# Tuning a nanobody against the Arf-GAP domain of human ACAP2

The target is the Arf-GAP domain of human Arf-GAP with coiled-coil, ANK repeat and PH domain-containing protein 2 (ACAP2).

Target sequence: ESALQRVQCIPGNASCCDCGLADPRWASINLGITLCIECSGIHRSLGVHFSKVRSLTLDTWEPELLKLMCELGNDVINRVYEANVEKMGIKKPQPGQRQEKEAYIRAKYVERKFVDKYSISL

Starting nanobody (VHH): EVQLLESGGGEVQPGGSLRLSCAASGFTMEYQIMSWYRQAPGKQREWVSTIILFYIILYAESVKGRFTISRDNAKNTLYLQMSSLRAEDTAVYYCAKTDSPKFNLERPEADYWGQGTLVTVKP

Co-folded model of the target and the binder:
Amino acid sequence: ESALQRVQCIPGNASCCDCGLADPRWASINLGITLCIECSGIHRSLGVHFSKVRSLTLDTWEPELLKLMCELGNDVINRVYEANVEKMGIKKPQPGQRQEKEAYIRAKYVERKFVDKYSISL
Amino acid sequence: EVQLLESGGGEVQPGGSLRLSCAASGFTMEYQIMSWYRQAPGKQREWVSTIILFYIILYAESVKGRFTISRDNAKNTLYLQMSSLRAEDTAVYYCAKTDSPKFNLERPEADYWGQGTLVTVKP
Repeated sequence: ESALQRVQCIPGNASCCDCGLADPRWASINLGITLCIECSGIHRSLGVHFSKVRSLTLDTWEPELLKLMCELGNDVINRVYEANVEKMGIKKPQPGQRQEKEAYIRAKYVERKFVDKYSISL
Repeated sequence: EVQLLESGGGEVQPGGSLRLSCAASGFTMEYQIMSWYRQAPGKQREWVSTIILFYIILYAESVKGRFTISRDNAKNTLYLQMSSLRAEDTAVYYCAKTDSPKFNLERPEADYWGQGTLVTVKP
């Protein structure tokens, strides 16, 4: 069973974490999310400290990493990184809106503007 | 065999700082869910902080803004930097590892534990 098949079947992972484009074939292995090709390119521009991009179709995957990717996923991660998006009235970018996507992704992961600062509710 | 060894505990005055370390062996820490827990005398063990990968960092409300979890994958070591310490932070602090299939962000749990290191914040 391919890495793509295993990871995409996780709830939320069939659509890009940041813009919603279907059939994402890229991932950020230090964020645990799936990404479309355009958002993956934006993530690469952030630098490996913020996001380490890998192909679900072309790269080799360590078994422990695949297991963790299948336990996390876009829905889980967005409860952290998009916790305050709706409350703040922020509009999530759509596929094809490159400039909006770049600004959103930097705000989300570099500036961490939408995070419910440092915690999950217990 | 999974082993976790905590160090860095000791006595400190209120408002002071300590840095705890947890050396791991028997596994590579990089792709693991790692946590700190603590247990005060006569109390239940409570969750303190969790790190998943490099950027998914979670804290209990009682320590948020005062404690910082981190890890150094090259040294296979987990850290807890504690500052602005209070008497209620007095506890044995445990390093912990969670197997991925059982992880729950809303109720973090652990499958492997270290022996603990005592932190005492003096009155």

Numbering runs sequentially along each chain, with no antibody scheme. The target site includes helical residues, both nonpolar (L68, L72, V76, I77, V80) and charged (E64, K67, E71), plus loops carrying N30, L31, F50 and the K117–L122 tail.

All structures and mutation effects here come from computational prediction, not experiment. Each trial mutates the template, meaning the best nanobody so far. Initially that is the starting sequence, which has no reliable pose on the target.

## Trial 1: I33T, Y55V

With I33T in CDR1 and Y55V in CDR2, predicted binding is weaker. Both side chains shrink, but neither design docks reliably, so contacts cannot explain the loss.

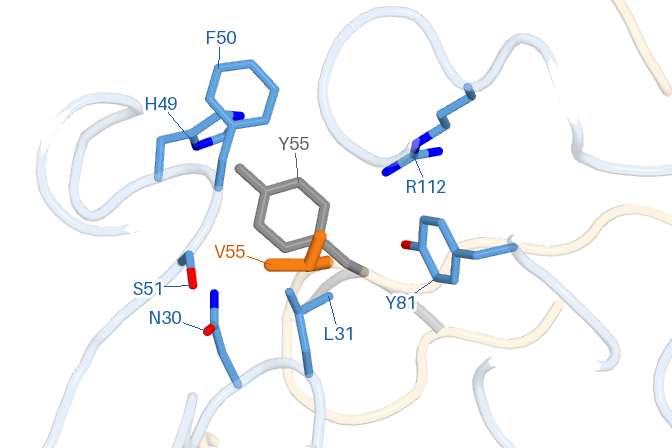
Y55V near target N30, L31 and Y81, with the old side chain gray, the new one orange and target residues blue. Here and below, any dashes link polar atoms that lie close in one sampled model; only those that persist from model to model count as bonds in the text.

## Trial 2: Y55A, S100L

Pairing Y55A in CDR2 with S100L in CDR3 leaves predicted binding about the same. One loop loses an aromatic ring and the other gains a hydrophobic group, while the pose remains uncertain. Neither mutation is kept.

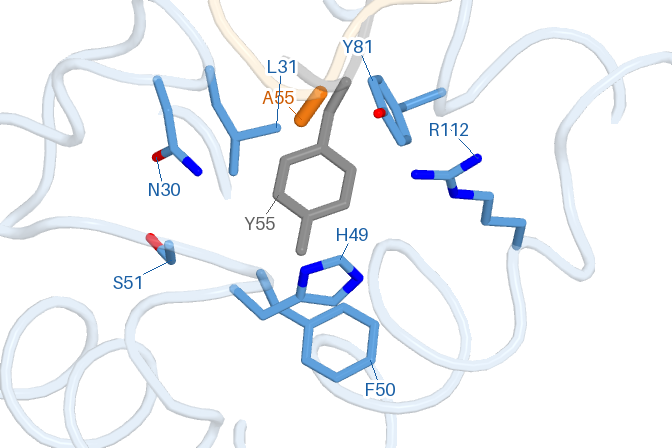
Y55A with target N30, L31, F50 and Y81.

## Trial 3: L53Q

L53Q in CDR2 makes little difference to the modelled interaction. A polar amide replaces a nonpolar branch without settling the pose, and the template keeps leucine.

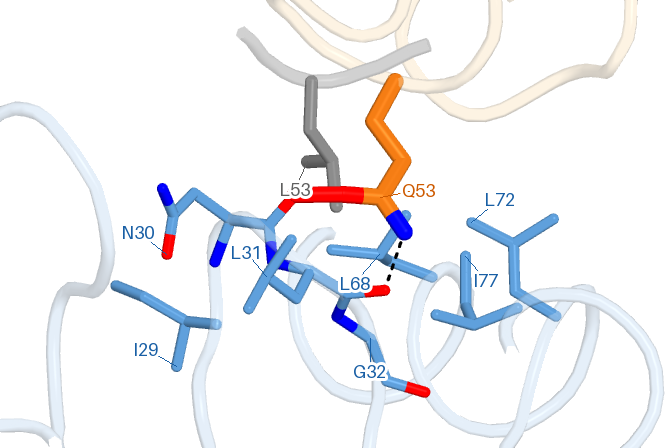
L53Q with target N30, L68 and L72.

## Trial 4: L53H

L53H, at the same position, is predicted to weaken binding. Since glutamine is tolerated, polarity alone seems an unlikely cause. Ring shape might matter, but there is no trustworthy pose to check.

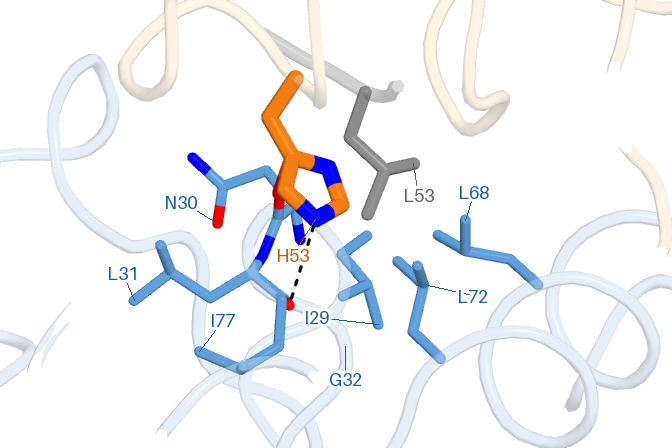
L53H with target N30, L68 and L72.

## Trial 5: P101Q

Predicted binding is essentially unchanged by P101Q in CDR3. Removing proline generally frees the backbone, but no definite binding mode emerges, and the template stays as it is.

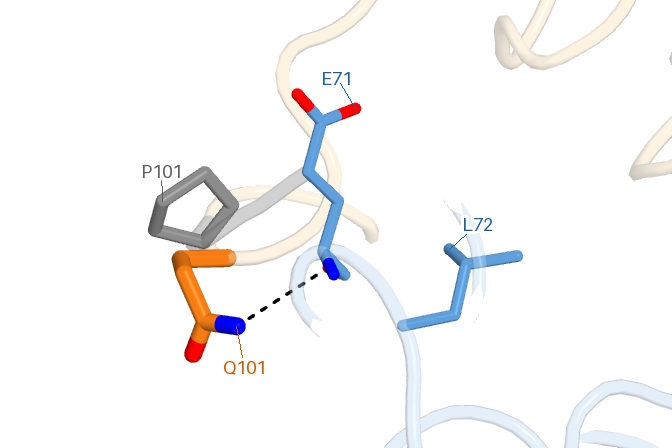
P101Q with target E71 and L72, the old binder overlaid on the new pose.

## Trial 6: F54E, I57L

The CDR2 pair F54E and I57L leaves the modelled interaction roughly level. One swaps a ring for a negative charge and the other moves a hydrophobic branch. Docking is still unresolved, and neither carries forward.

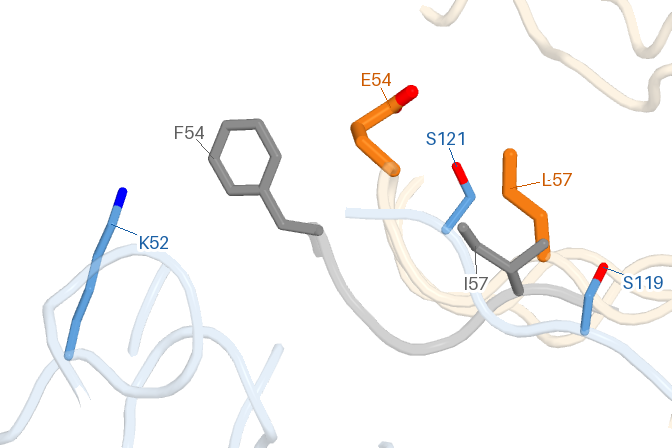
I57L and F54E with target K52, S119 and S121.

## Trial 7: Y31R, S100Q, P101Y

The modelled interaction gets weaker with Y31R in CDR1 plus S100Q and P101Y in CDR3. With three simultaneous changes and no dependable contacts, the loss cannot be assigned to any one.

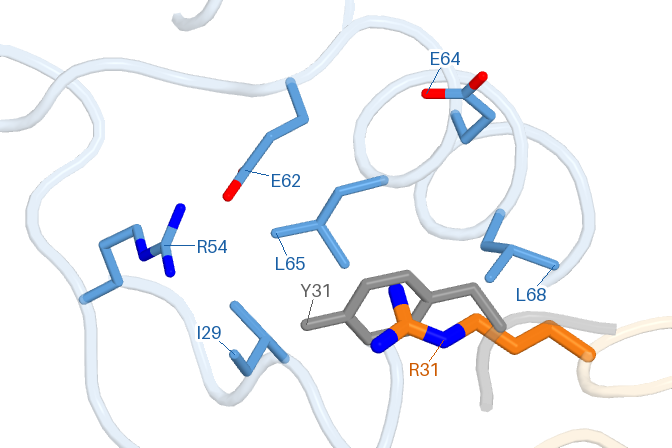
Y31R with target E62, E64, L65 and L68.

## Trial 8: Y31L

Y31L alone is predicted to weaken binding. Both replacements of binder Y31 now accompany a loss, suggesting that its ring or hydroxyl is useful, though the poses are too uncertain to show how.

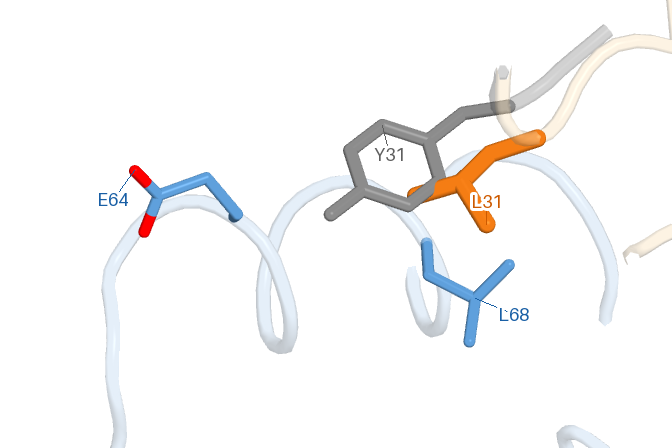
Y31L with target E64 and L68, the old binder overlaid on the new pose.

## Trial 9: I52F, Y55A, S100L

Combining I52F and Y55A in CDR2 with S100L in CDR3 gives weaker predicted binding. Only I52F separates this from the neutral trial 2, so the larger ring is the likely cost. No reliable structure shows why.

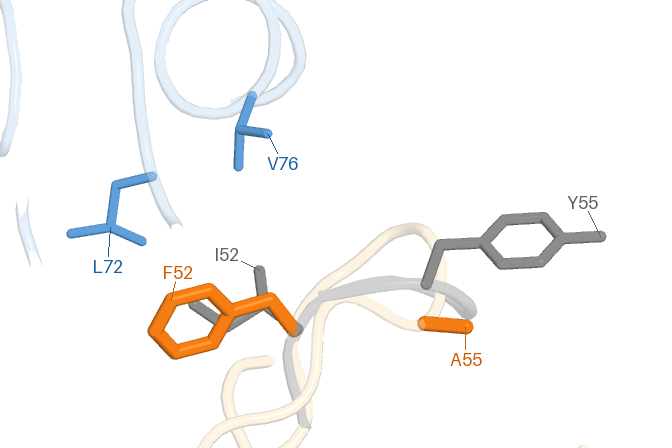
Y55A and I52F with target L72 and V76, the old binder overlaid on the new pose.

## Trial 10: L53Q, Y55M

With L53Q and Y55M in CDR2, the modelled interaction gets weaker. L53Q alone is neutral, which points to methionine or the combination. Placement remains uncertain, and the starting sequence is still the template.

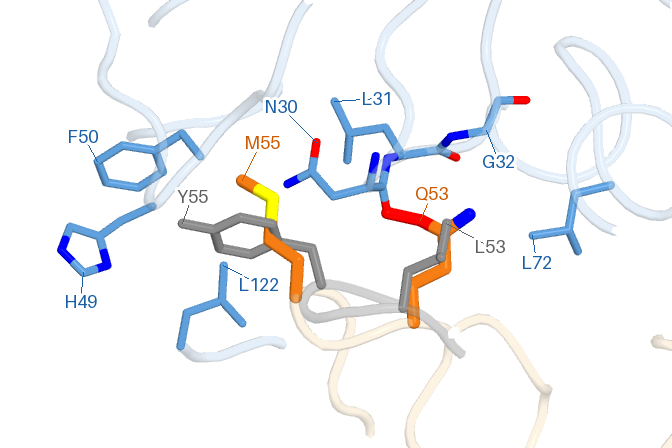
Y55M and L53Q with target N30, L31, F50 and L72.

## Trial 11: Y55A

Y55A alone is predicted to strengthen binding, and it enters the template. A credible pose now appears: binder A55 sits against target N30 and L31, with a backbone-to-backbone hydrogen bond to N30 and another from its backbone to target Y81.

A methyl group plausibly lets the CDR2 main chain approach more closely than tyrosine does. Valine and methionine are also larger, though neither is tested alone. Context matters too, since adding S100L in trial 2 erases this benefit.

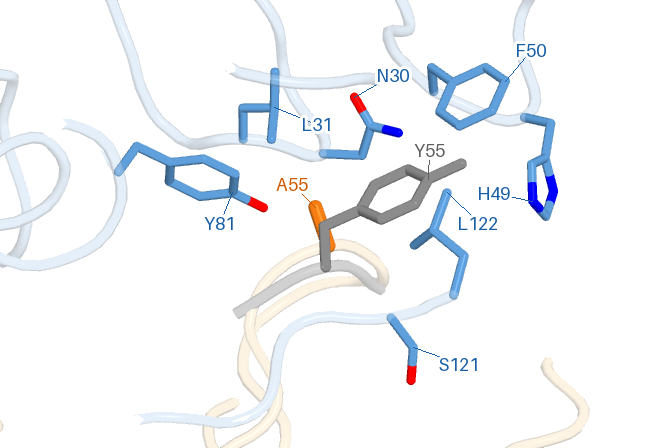
Y55A with target N30, L31, Y81 and L122.

## Trial 12: I57L, K102R, F103L

Predicted binding is weaker after I57L in CDR2 with K102R and F103L in CDR3. Binder L103 rests on target V76 and L122, where F103 only grazes target L72. Binder L57 picks up a marginal contact with target R112, while position 102 has no stable partner either way.

Elsewhere, binder T50, I52 and F54 gain packing, but binder Y31 loses its packing against target E64. That loss may matter, although the contacts give no clear explanation. All three mutations are dropped.

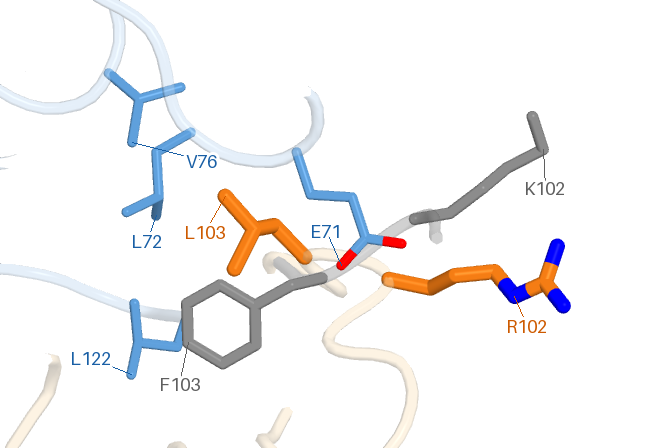
F103L and K102R with target E71, L72, V76 and L122.

## Trial 13: L58F, Y59A

L58F and Y59A, at the end of CDR2, are predicted to weaken binding. Both original residues skim target S119. In the shifted pose, binder F58 lies against target V80, and A59 brushes target Y118 and S119.

Binder F54 and A55 gain contacts, but binder Y31 loses its hydrogen bond to target E62 and its packing on E62 and E64. Binder E61 also approaches the similarly charged target D116. As in trial 12, loosening CDR1 may outweigh the gains, and the template is unchanged.

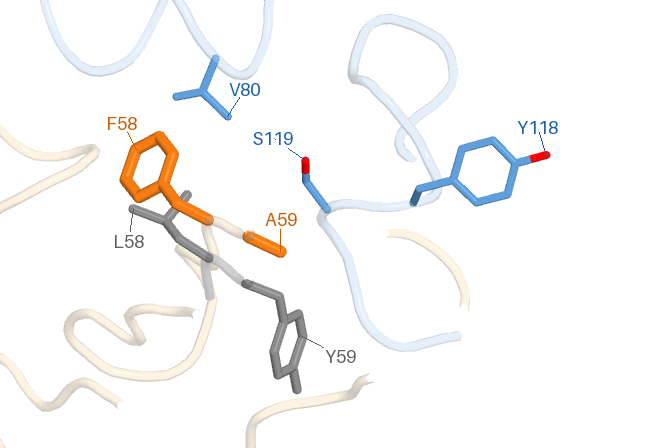
L58F and Y59A with target V80, Y118 and S119.

## Trial 14: Q32N, D99R, S100L

The modelled interaction gets much stronger with Q32N in CDR1 plus D99R and S100L in CDR3, and all three join the template. Where binder Q32 only grazes target E64 and L68, the shorter N32 hydrogen-bonds to E64. Position 99 trades a backbone hydrogen bond to target K67 for light contact with target E71, whose charge may suit arginine. Binder L100 brushes target E71, as serine does, and also L72 and V76.

The pose shifts as well. Binder T28 gains side-chain and backbone hydrogen bonds to target E64, and binder F54 pairs its backbone with target N30, while binder P101 stops packing against target E71. The new hydrogen bonds plausibly drive the gain, but no single mutation can take credit.

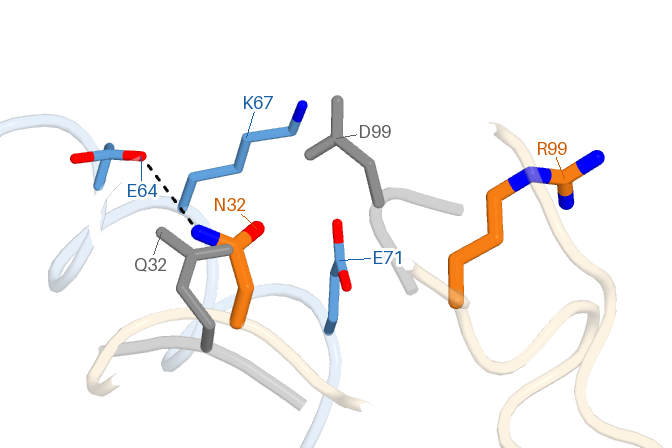
Q32N and D99R with target E64, K67 and E71.

## Trial 15: F54L

F54L in CDR2 leaves predicted binding about where it is. Leucine still touches target N30 but lacks phenylalanine's backbone hydrogen bond to it and its contact with target F50. New packing between binder I57 and target S121 may compensate. The template keeps F54.

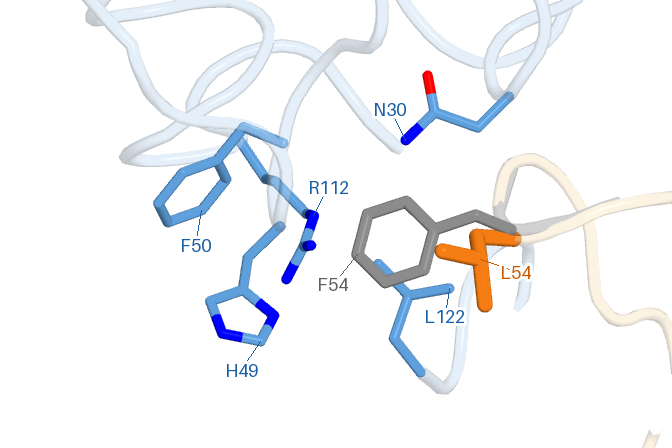
F54L with target N30, H49 and F50.

## Trial 16: F54E, I56W, I57Y

With F54E, I56W and I57Y in CDR2, predicted binding is far weaker. Binder E54 forms a salt bridge with target K52 in place of the backbone bond to target N30 and packing on N30 and F50. Binder W56 retains isoleucine's contacts with target I77 and V80, adding Y81 and a hydrogen bond to the L31 backbone. Binder Y57 settles onto target S121 and L122, which isoleucine only skims.

Despite further packing gains along CDR2, binder A55 loses its hydrogen bond to target Y81, and binder F103 loses contacts with target I10 and R79. The bulky rings may disturb the close fit. F54E appears in the neutral trial 6, on a different template, so its share is unclear. None is kept.

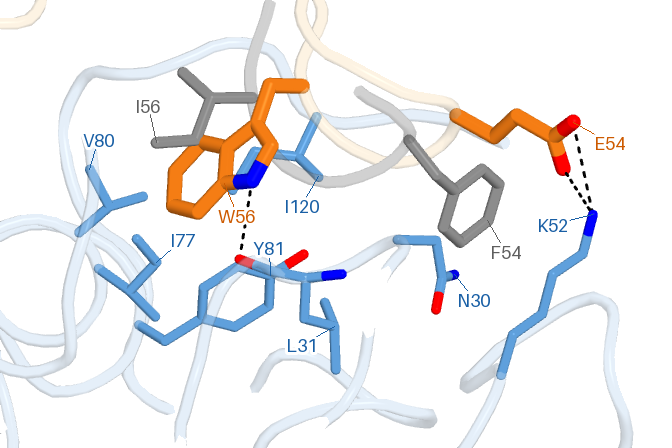
I56W and F54E with target L31, K52, I77, V80 and Y81.

## Trial 17: F54I, L58H

F54I and L58H in CDR2 are predicted to strengthen binding, and both are kept. Binder I54 preserves the backbone bond to target N30 and the packing on N30 and F50, while also reaching target L31. Position 58 moves its contact from target S119 to Y118, an aromatic partner for histidine's ring.

Isoleucine's β-branch may support the extended backbone needed for pairing better than leucine does. The two mutations arrive together, however, so either could supply the gain.

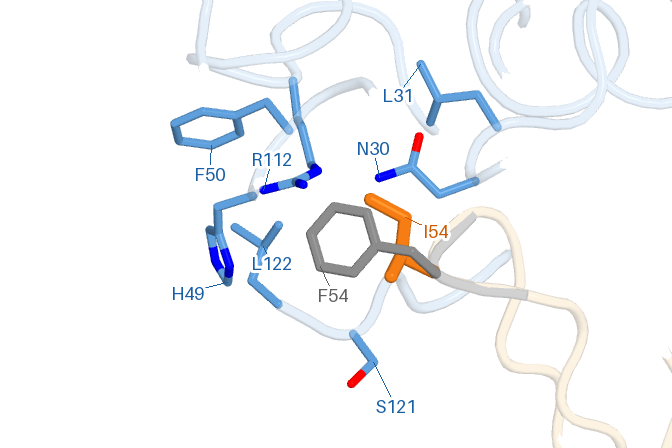
F54I with target N30, L31 and F50.

## The final design

The best design overall comes from trial 17 and carries Q32N, F54I, Y55A, L58H, D99R and S100L. Its predicted binding is far stronger than the starting nanobody's, and its interface is modelled with confidence.

Final sequence: EVQLLESGGGEVQPGGSLRLSCAASGFTMEYNIMSWYRQAPGKQREWVSTIILIAIIHYAESVKGRFTISRDNAKNTLYLQMSSLRAEDTAVYYCAKTRLPKFNLERPEADYWGQGTLVTVKP

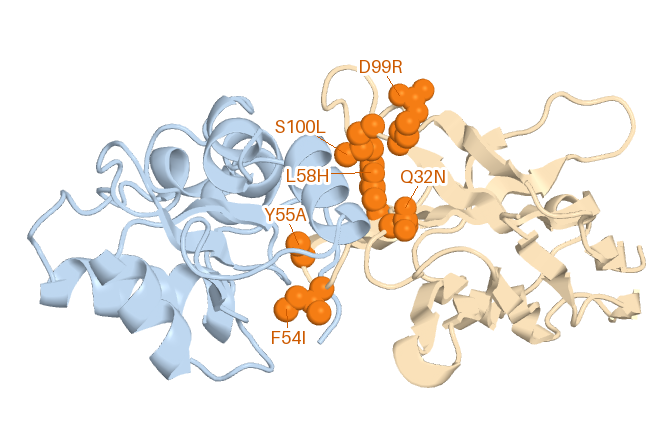
The whole final complex, with the target pale blue, the binder pale orange and side chains that differ from the start as orange spheres.

## What this target wants from a binder

The predictions favor a CDR2 whose backbone can hydrogen-bond to the target: binder I54 to target N30, A55 to target Y81, and I57 to target S119. Alanine at 55 has the clearest support, being the only mutation that helps when tested alone. Around it, aliphatic side chains at 52, 53, 54 and 56 cover target L31, L68, L72, I77 and V80.

In CDR1, they favor hydrogen-bond donors facing the acidic patch, with binder T28 and N32 meeting target E64 and binder Y31 meeting target E62. Nonpolar I33 covers target L68.

In CDR3, hydrophobic F103 and L105 share target V76, while binder L105, E106 and CDR2's H58 engage target Y118. Binder R99 and L100 belong to the largest gain but touch the target only lightly.

The predictions argue against replacing binder Y31 or pulling it off the target, and against bulk at 55. Phenylalanine at 52 and histidine at 53 fare poorly in the starting background, as does the later combination of glutamate at 54 with large aromatics at 56 and 57. Extra packing appears to be a poor trade when it loosens CDR1 or costs the backbone hydrogen bonds at both 54 and 55.